Side-chain changes in a minibinder against an Empedobacter four helix bundle protein

The target is a four helix bundle protein from Empedobacter.

Target sequence: MASHKELKVWQESMDLVVCIYETVKIFPKEELYGLTSQMKRSAVSIPSNIAEGAGRQSQAEFIRFLYIALGSVSELETQLEIAFRLGFIGNLIQFQKSINYIKSMLSKLIKSLRID

Starting binder sequence: DDDDDDDDDDEELEEELEEALDEAEKANNKILKKVEKGGGEDIEELEEELMEIGKKYDKAVKLYHKLEDKNPELAKRFEEVKKAMEKLHKIVLQ

Here is the predicted structure of the unmutated complex.
């Protein structure tokens, strides 16, 4: 029963994806293939890489995909700051809290896998 | 062709946008004034206020994009509110 769906970090990242998809609805139409598309891609990449890593038999490969997910979190964080500075969204607080929580869980999971 | 329906929609959107901008600006300036006068505010309370200001601003963003830059005065007003909110965010998040 070691499905990736039982990982809290996967569940939280799925919630973040939904939040990002709702948030970009208010972005200018000009961004449809720009920042909107990029943020959706970065957000989806987070749970996707967690799930792919969890499906690998190698602990080293799981860690590799968790680092890829962590990179996607950082990319999305940057894109959110760009959106805020461009005036597309009115606050960063809820996103930063969610991102920091996901980063923390990814880091703890990676550390746990290395110690074992 | 008769554009009365389009003109009425734009006027309603402009009123809603102005109201949303007023609400966001009022809330932002209240918190900014509080921060500039006082020290030792509860950071969690300030963050919650920023989230509420952000919700008001996001409503304005949605309305602004429906108008497609048809009203330069409101566009200027929008930029002023955006800058004021960025200023407060920098102060609170430092």
């Amino acid at each position: 029963m070691a499905s990736h769906k039982e990982l809290k970090v996967w569940q939280e990242s799925m919630d973040l994806v939904v939040c990002i998809y709702e948030t970009v609805k208010i972005f200018p139409k000009e961004e449809l293939y720009g920042l909107t598309s990029q943020m959706k891609r970065s957000a989806v990449s987070i749970p996707s890489n967690i799930a792919e890593g969890a499906g690998r038999q190698s602990q080293a490969e799981f860690i590799r995909f968790l680092y890829i997910a962590l990179g996607s979190v950082s990319e999305l964080e940057t894109q959110l700051e760009i959106a805020f500075r461009l005036g597309f969204i009115g606050n960063l607080i809820q996103f930063q809290k969610s991102i920091n929580y996901i980063k923390s869980m990814l880091s703890k999971l990676i550390k746990s896998l290395r110690i074992d | 062709d008769d554009d009365d329906d389009d003109d009425d929609d734009d006027e309603e959107l402009e009123e809603e946008l102005e109201e949303a901008l007023d609400e966001a600006e009022k809330a932002n300036n209240k918190i900014l004034k509080k921060v500039e006068k006082g020290g030792g505010e509860d950071i969690e309370e300030l963050e919650e206020e920023l989230m509420e200001i952000g919700k008001k601003y996001d409503k304005a963003v949605k309305l602004y994009h429906k108008l497609e830059d048809k009203n330069p005065e409101l566009a200027k007003r929008f930029e002023e509110v955006k800058k004021a909110m960025e200023k407060l965010h920098k102060i609170v998040l430092q």

The structures and binding effects described here may be plausible, but all are computed and none is measured.

Once D58I is in place, the binder is predicted to hold the target far more loosely than the starting design does. D58, in the binder's second helix, rests against target I26 and hydrogen bonds to the backbone of target G90. Isoleucine cannot form that bond, which may be why no reliable complex is modelled. The starting sequence remains the working design.

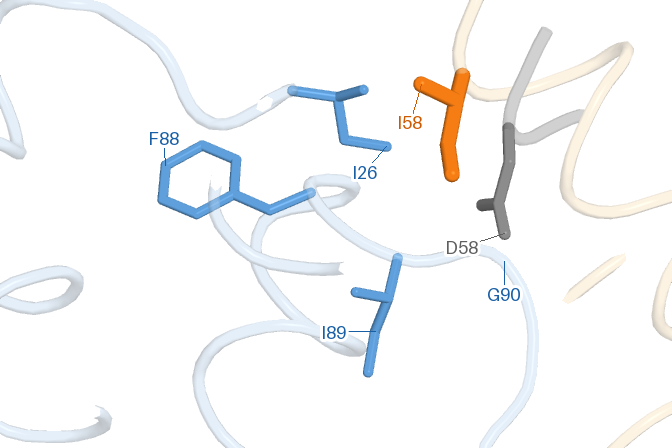
D58I near target I26, F88, I89 and G90, with the old side chain gray, the new one orange and target residues blue. Dashes in these pictures mark polar contacts in a single prediction; the text counts only contacts that most of the models share.

The predicted outcome of H65N is a more stable complex. The histidine, further along the second helix, leans on target P28, whereas asparagine hydrogen bonds to the backbone of target I26. That bond appears to outweigh a lost contact between binder V61 and target F88. H65N joins the working design.

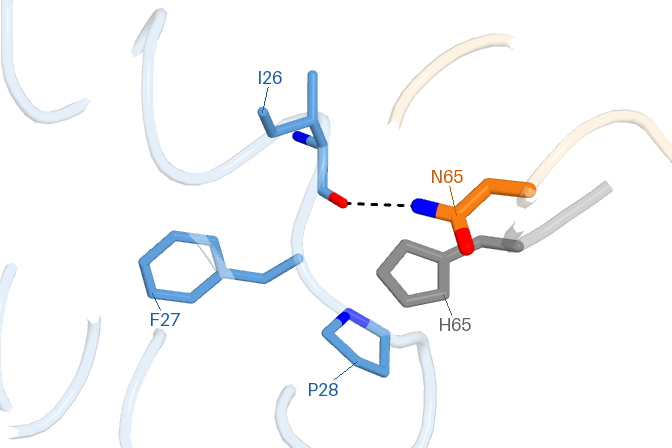
H65N beside target I26, F27 and P28.

Of the working design and the M51I variant, neither is predicted to be the better binder. In the second helix, methionine touches target N91, while isoleucine meets target I93 and Q94 instead. The exchange of contacts seems roughly even, and M51 stays.

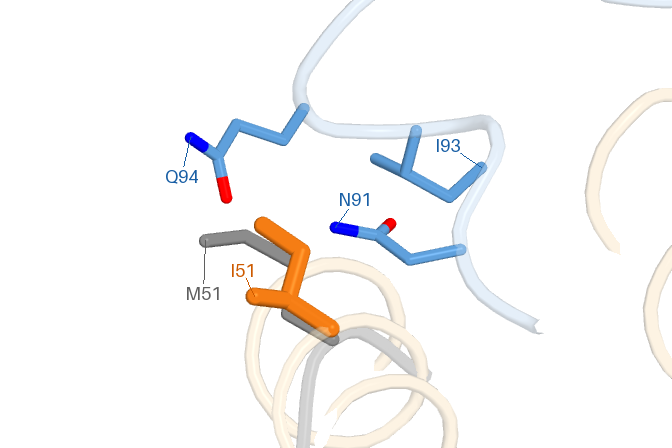
M51I with target N91, I93 and Q94.

Computationally, the binder carrying G54Q binds far less favorably than the working design. This second-helix glycine only grazes target G90 and N91, and with glutamine the binder cannot be placed with confidence. A residue with little contact can still matter: having no side chain may be what lets the target loop come close. G54 is kept.

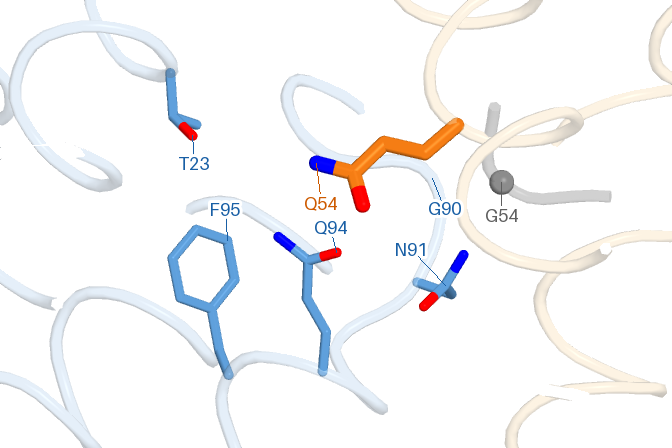
G54Q among target T23, G90, N91, Q94 and F95.

For the E86Y variant, predicted binding is essentially unchanged. E86, in the binder's third helix, just brushes target F84 and R85, and tyrosine settles against that phenylalanine. Pairing aromatic rings brings no evident benefit here, so the mutation is left out.

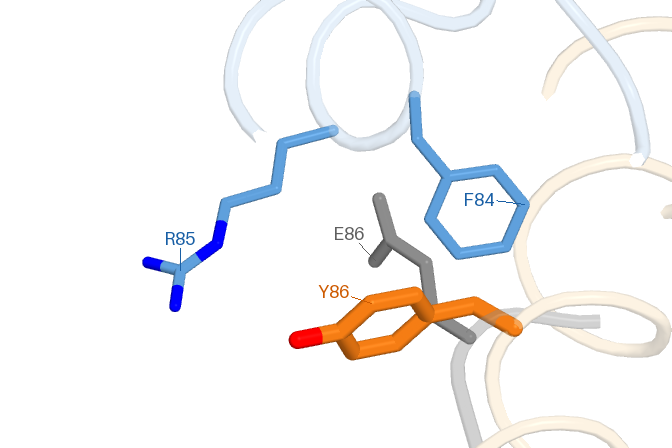
E86Y next to target F84 and R85.

Introducing D58T into the binder sharply lowers its predicted affinity. Aspartate contacts target I26 and bonds to the backbone of target G90, while threonine gives no dependable bound structure. Threonine can form hydrogen bonds, but it is uncharged and, like isoleucine, branches close to the backbone, so it may lack the charge or reach this site needs. The aspartate stays.

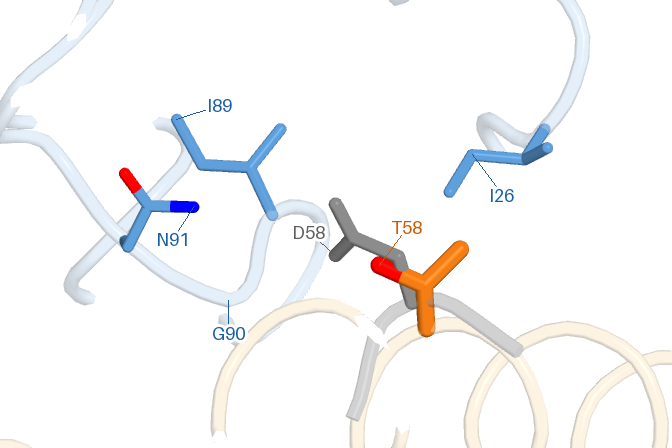
D58T with target I26, I89, G90 and N91.

Once L50W is made, the modelled binder grips the target more loosely. Both side chains lie against target I93 from the second helix, and the tryptophan's backbone adds a hydrogen bond to target N91. However, binder E47 shifts its packing from target I93 to target K97, suggesting that the bulky ring disturbs its neighbors. The working design keeps L50.

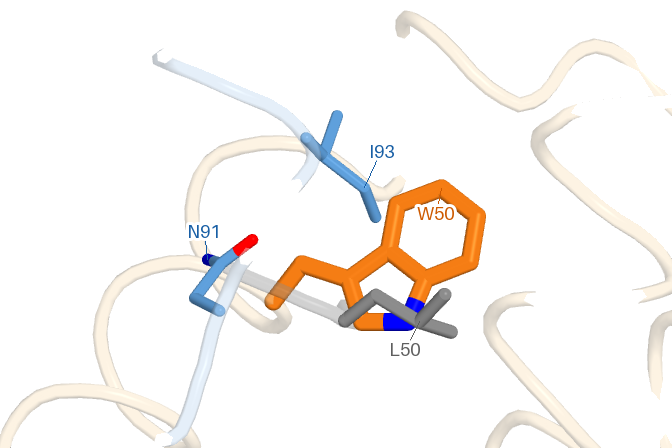
L50W beside target N91 and I93.

The computed outcome of L93I is a complex about as stable as before. Leucine and isoleucine at this third-helix position both touch the target's I93, so the contact appears to accept either hydrophobic shape. The binder retains its leucine.

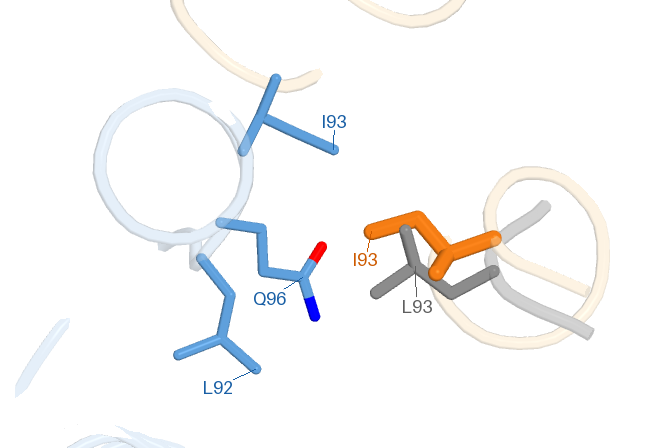
Binder mutation L93I with target L92, I93 and Q96.

Between the working design and the K62A variant, the better predicted binder is the variant. Alanine preserves the contact that this second-helix lysine makes with target I26, so the contacts alone do not explain the gain. Alanine favors helices, and it may also suit a hydrophobic neighbor better than a flexible, charged chain does. K62A is carried forward with H65N.

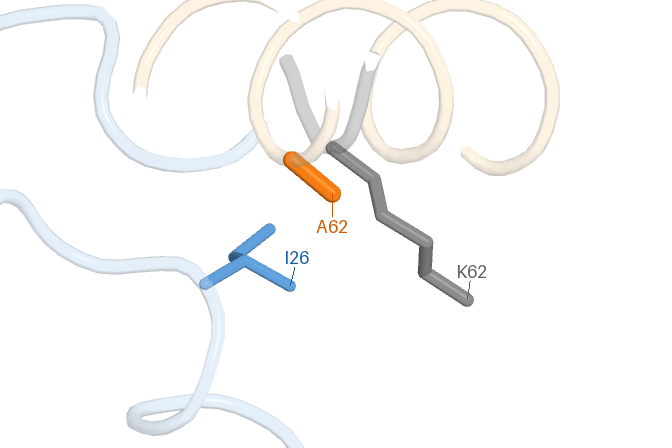
K62A next to target I26.

In the calculations, the binder carrying M85N binds less favorably than the working design. Methionine in the third helix lies over target G90, and asparagine instead hydrogen bonds to that residue's backbone. Binder V61 regains target F88 and binder E68 forms a salt bridge with target K29, but binder K82 loses a hydrogen bond to the backbone of target R85. The additions may not repay that loss and the removal of methionine's nonpolar surface. M85 stays.

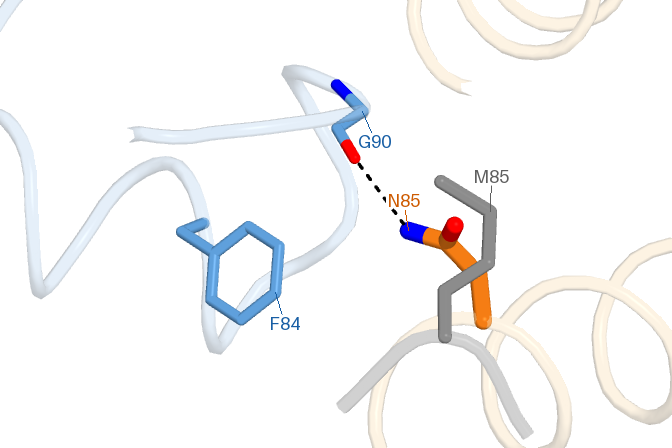
M85N with target F84 and G90.

For the H89S variant, binding is expected to deteriorate greatly. Binder H89, in the third helix, sits against target F84, and serine leaves the bound arrangement uncertain. It is probably too small to replace the ring's broad surface, and the histidine is retained.

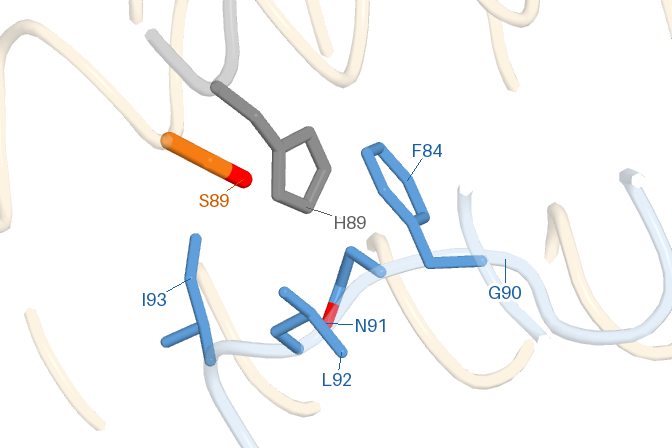
H89S among target F84, G90, N91, L92 and I93.

Introducing G54Q again, now alongside K62A, greatly lowers predicted affinity. Glycine still skims target G90 and N91, and glutamine again yields no trustworthy complex. The repeat supports the idea that space here is tight, and G54 remains.

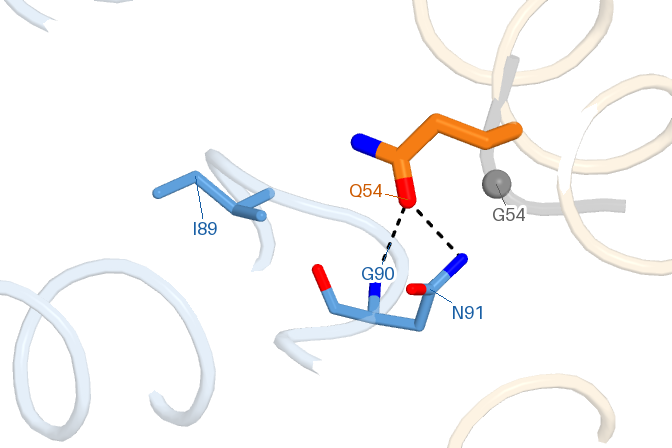
G54Q near target I89, G90 and N91.

Once E86Q is in place, the binder is predicted to bind more tightly. Glutamine keeps the glutamate's contact with target F84 and hydrogen bonds to the backbone of target F84 and R85. Binder V61 picks up target F88 and binder M85 picks up target F84, although binder K82 gives up its bond to the backbone of target R85. A likely reason for the gain is that an amide can donate hydrogen bonds to backbone carbonyls, which a charged carboxylate cannot. E86Q enters the working design.

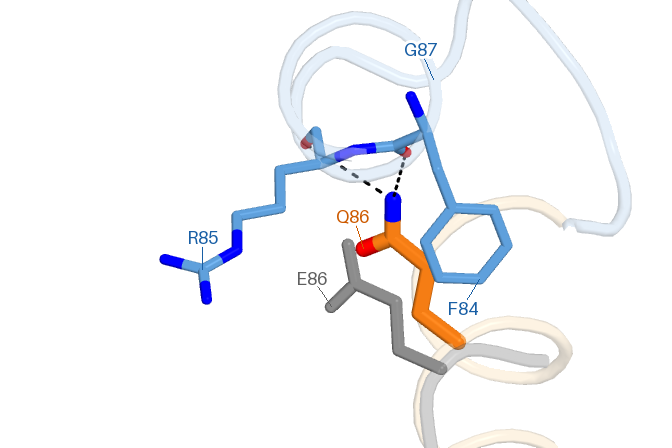
E86Q beside target F84, R85 and G87.

The modelled outcome of N65I is a strongly destabilized complex. In the working design, asparagine bonds to the backbone of target I26 and touches target P28. Isoleucine contacts target F27 and P28 without that bond, and binder M85 loses target F84. As with the earlier histidine, packing alone seems a poor substitute for the hydrogen bond. N65 is kept.

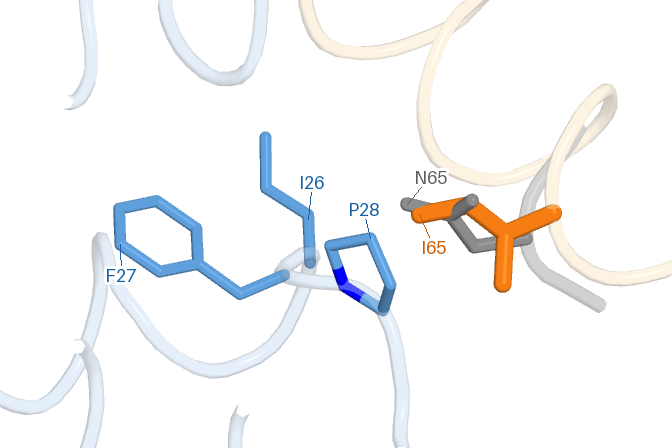
N65I with target I26, F27 and P28.

Of the working design and the E47D variant, the predictions prefer the working design. Both acids, from the second helix, touch target I93 and form a salt bridge with target K97, so the contacts leave the difference unexplained. Aspartate's shorter reach or weaker preference for helices could contribute. E47 stays.

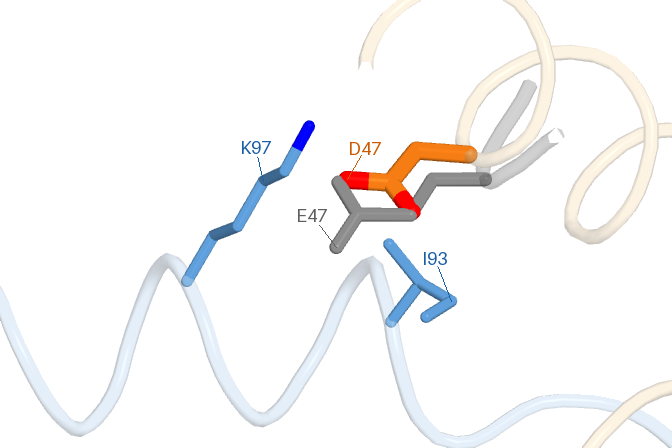
E47D next to target I93 and K97.

Computationally, the binder carrying D58E binds more favorably than the working design. Glutamate preserves the contact with target I26 and the hydrogen bond to the backbone of target G90, while adding packing against target I89 and G90. Unlike isoleucine and threonine, it keeps the carboxylate, and its extra methylene appears to fit it more snugly against the loop. D58E is adopted.

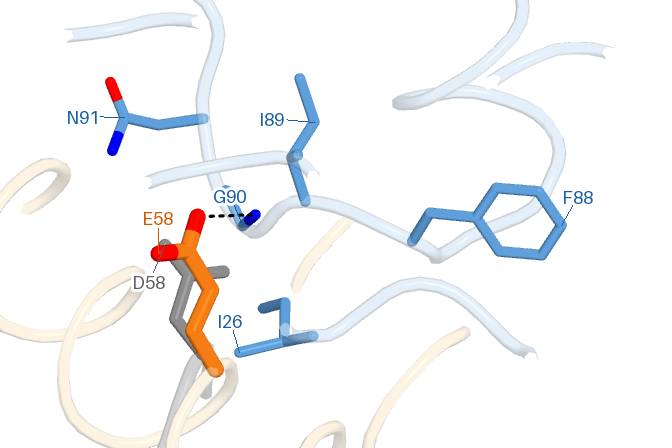
D58E among target I26, F88, I89, G90 and N91.

For the K82V variant, predicted binding deteriorates severely. The third-helix lysine lies along target G87, and with valine no convincing placement of the binder emerges. A short, branched side chain may fail to reach the loop or may weaken the helix. K82 is retained.

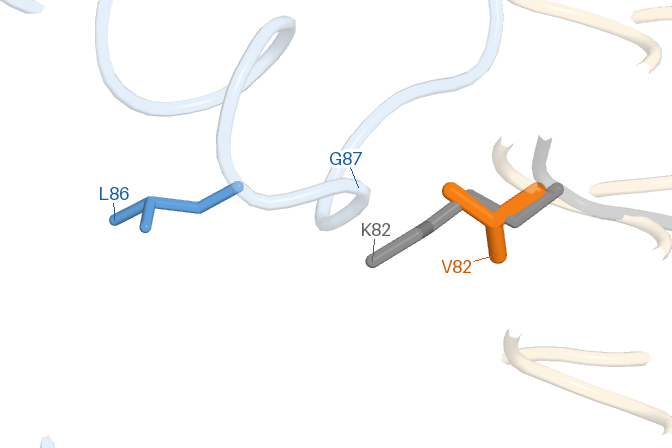
K82V beside target L86 and G87.

The best design overall carries D58E/K62A/H65N/E86Q and is predicted to bind far better than the starting design, with a confidently modelled interface.

Final binder sequence: DDDDDDDDDDEELEEELEEALDEAEKANNKILKKVEKGGGEDIEELEEELMEIGKKYEKAVALYNKLEDKNPELAKRFEEVKKAMQKLHKIVLQ

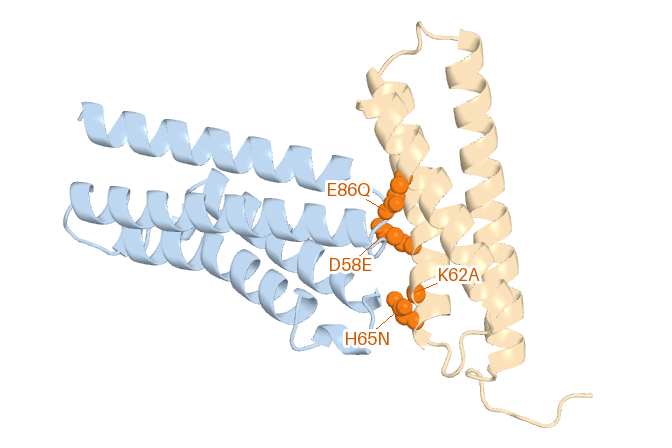
The final complex, with the target pale blue, the binder pale orange and the side chains of D58E/K62A/H65N/E86Q as orange spheres.

The predictions favor a binder that hydrogen bonds to this target's exposed backbone and packs closely around those bonds. Binder position 58 does best with an acid, preferably glutamate, facing target G90. Amides suit positions 65 and 86, with asparagine reaching the backbone of target I26 and glutamine that of target F84. Binder Y57 bonds to the backbone of target G87 and binder V61 touches target I26 and F88, though neither is varied here.

Around these, the predictions favor small binder residues, glycine at 54 and alanine at 62, together with lysine at 82 against target G87, and methionine at 85 and histidine at 89 against target F84. Medium hydrophobic side chains at binder positions 50, 51 and 93 surround target I93, with isoleucine tolerated at the last two, while glutamate at 47 pairs with target K97.

The changes to avoid, by these predictions, are added bulk at 50 or 54, isoleucine or threonine at 58, isoleucine at 65, and the shorter replacements tried at 47, 82, 85 and 89. A new hydrogen bond seems to help most when the surrounding packing is largely preserved.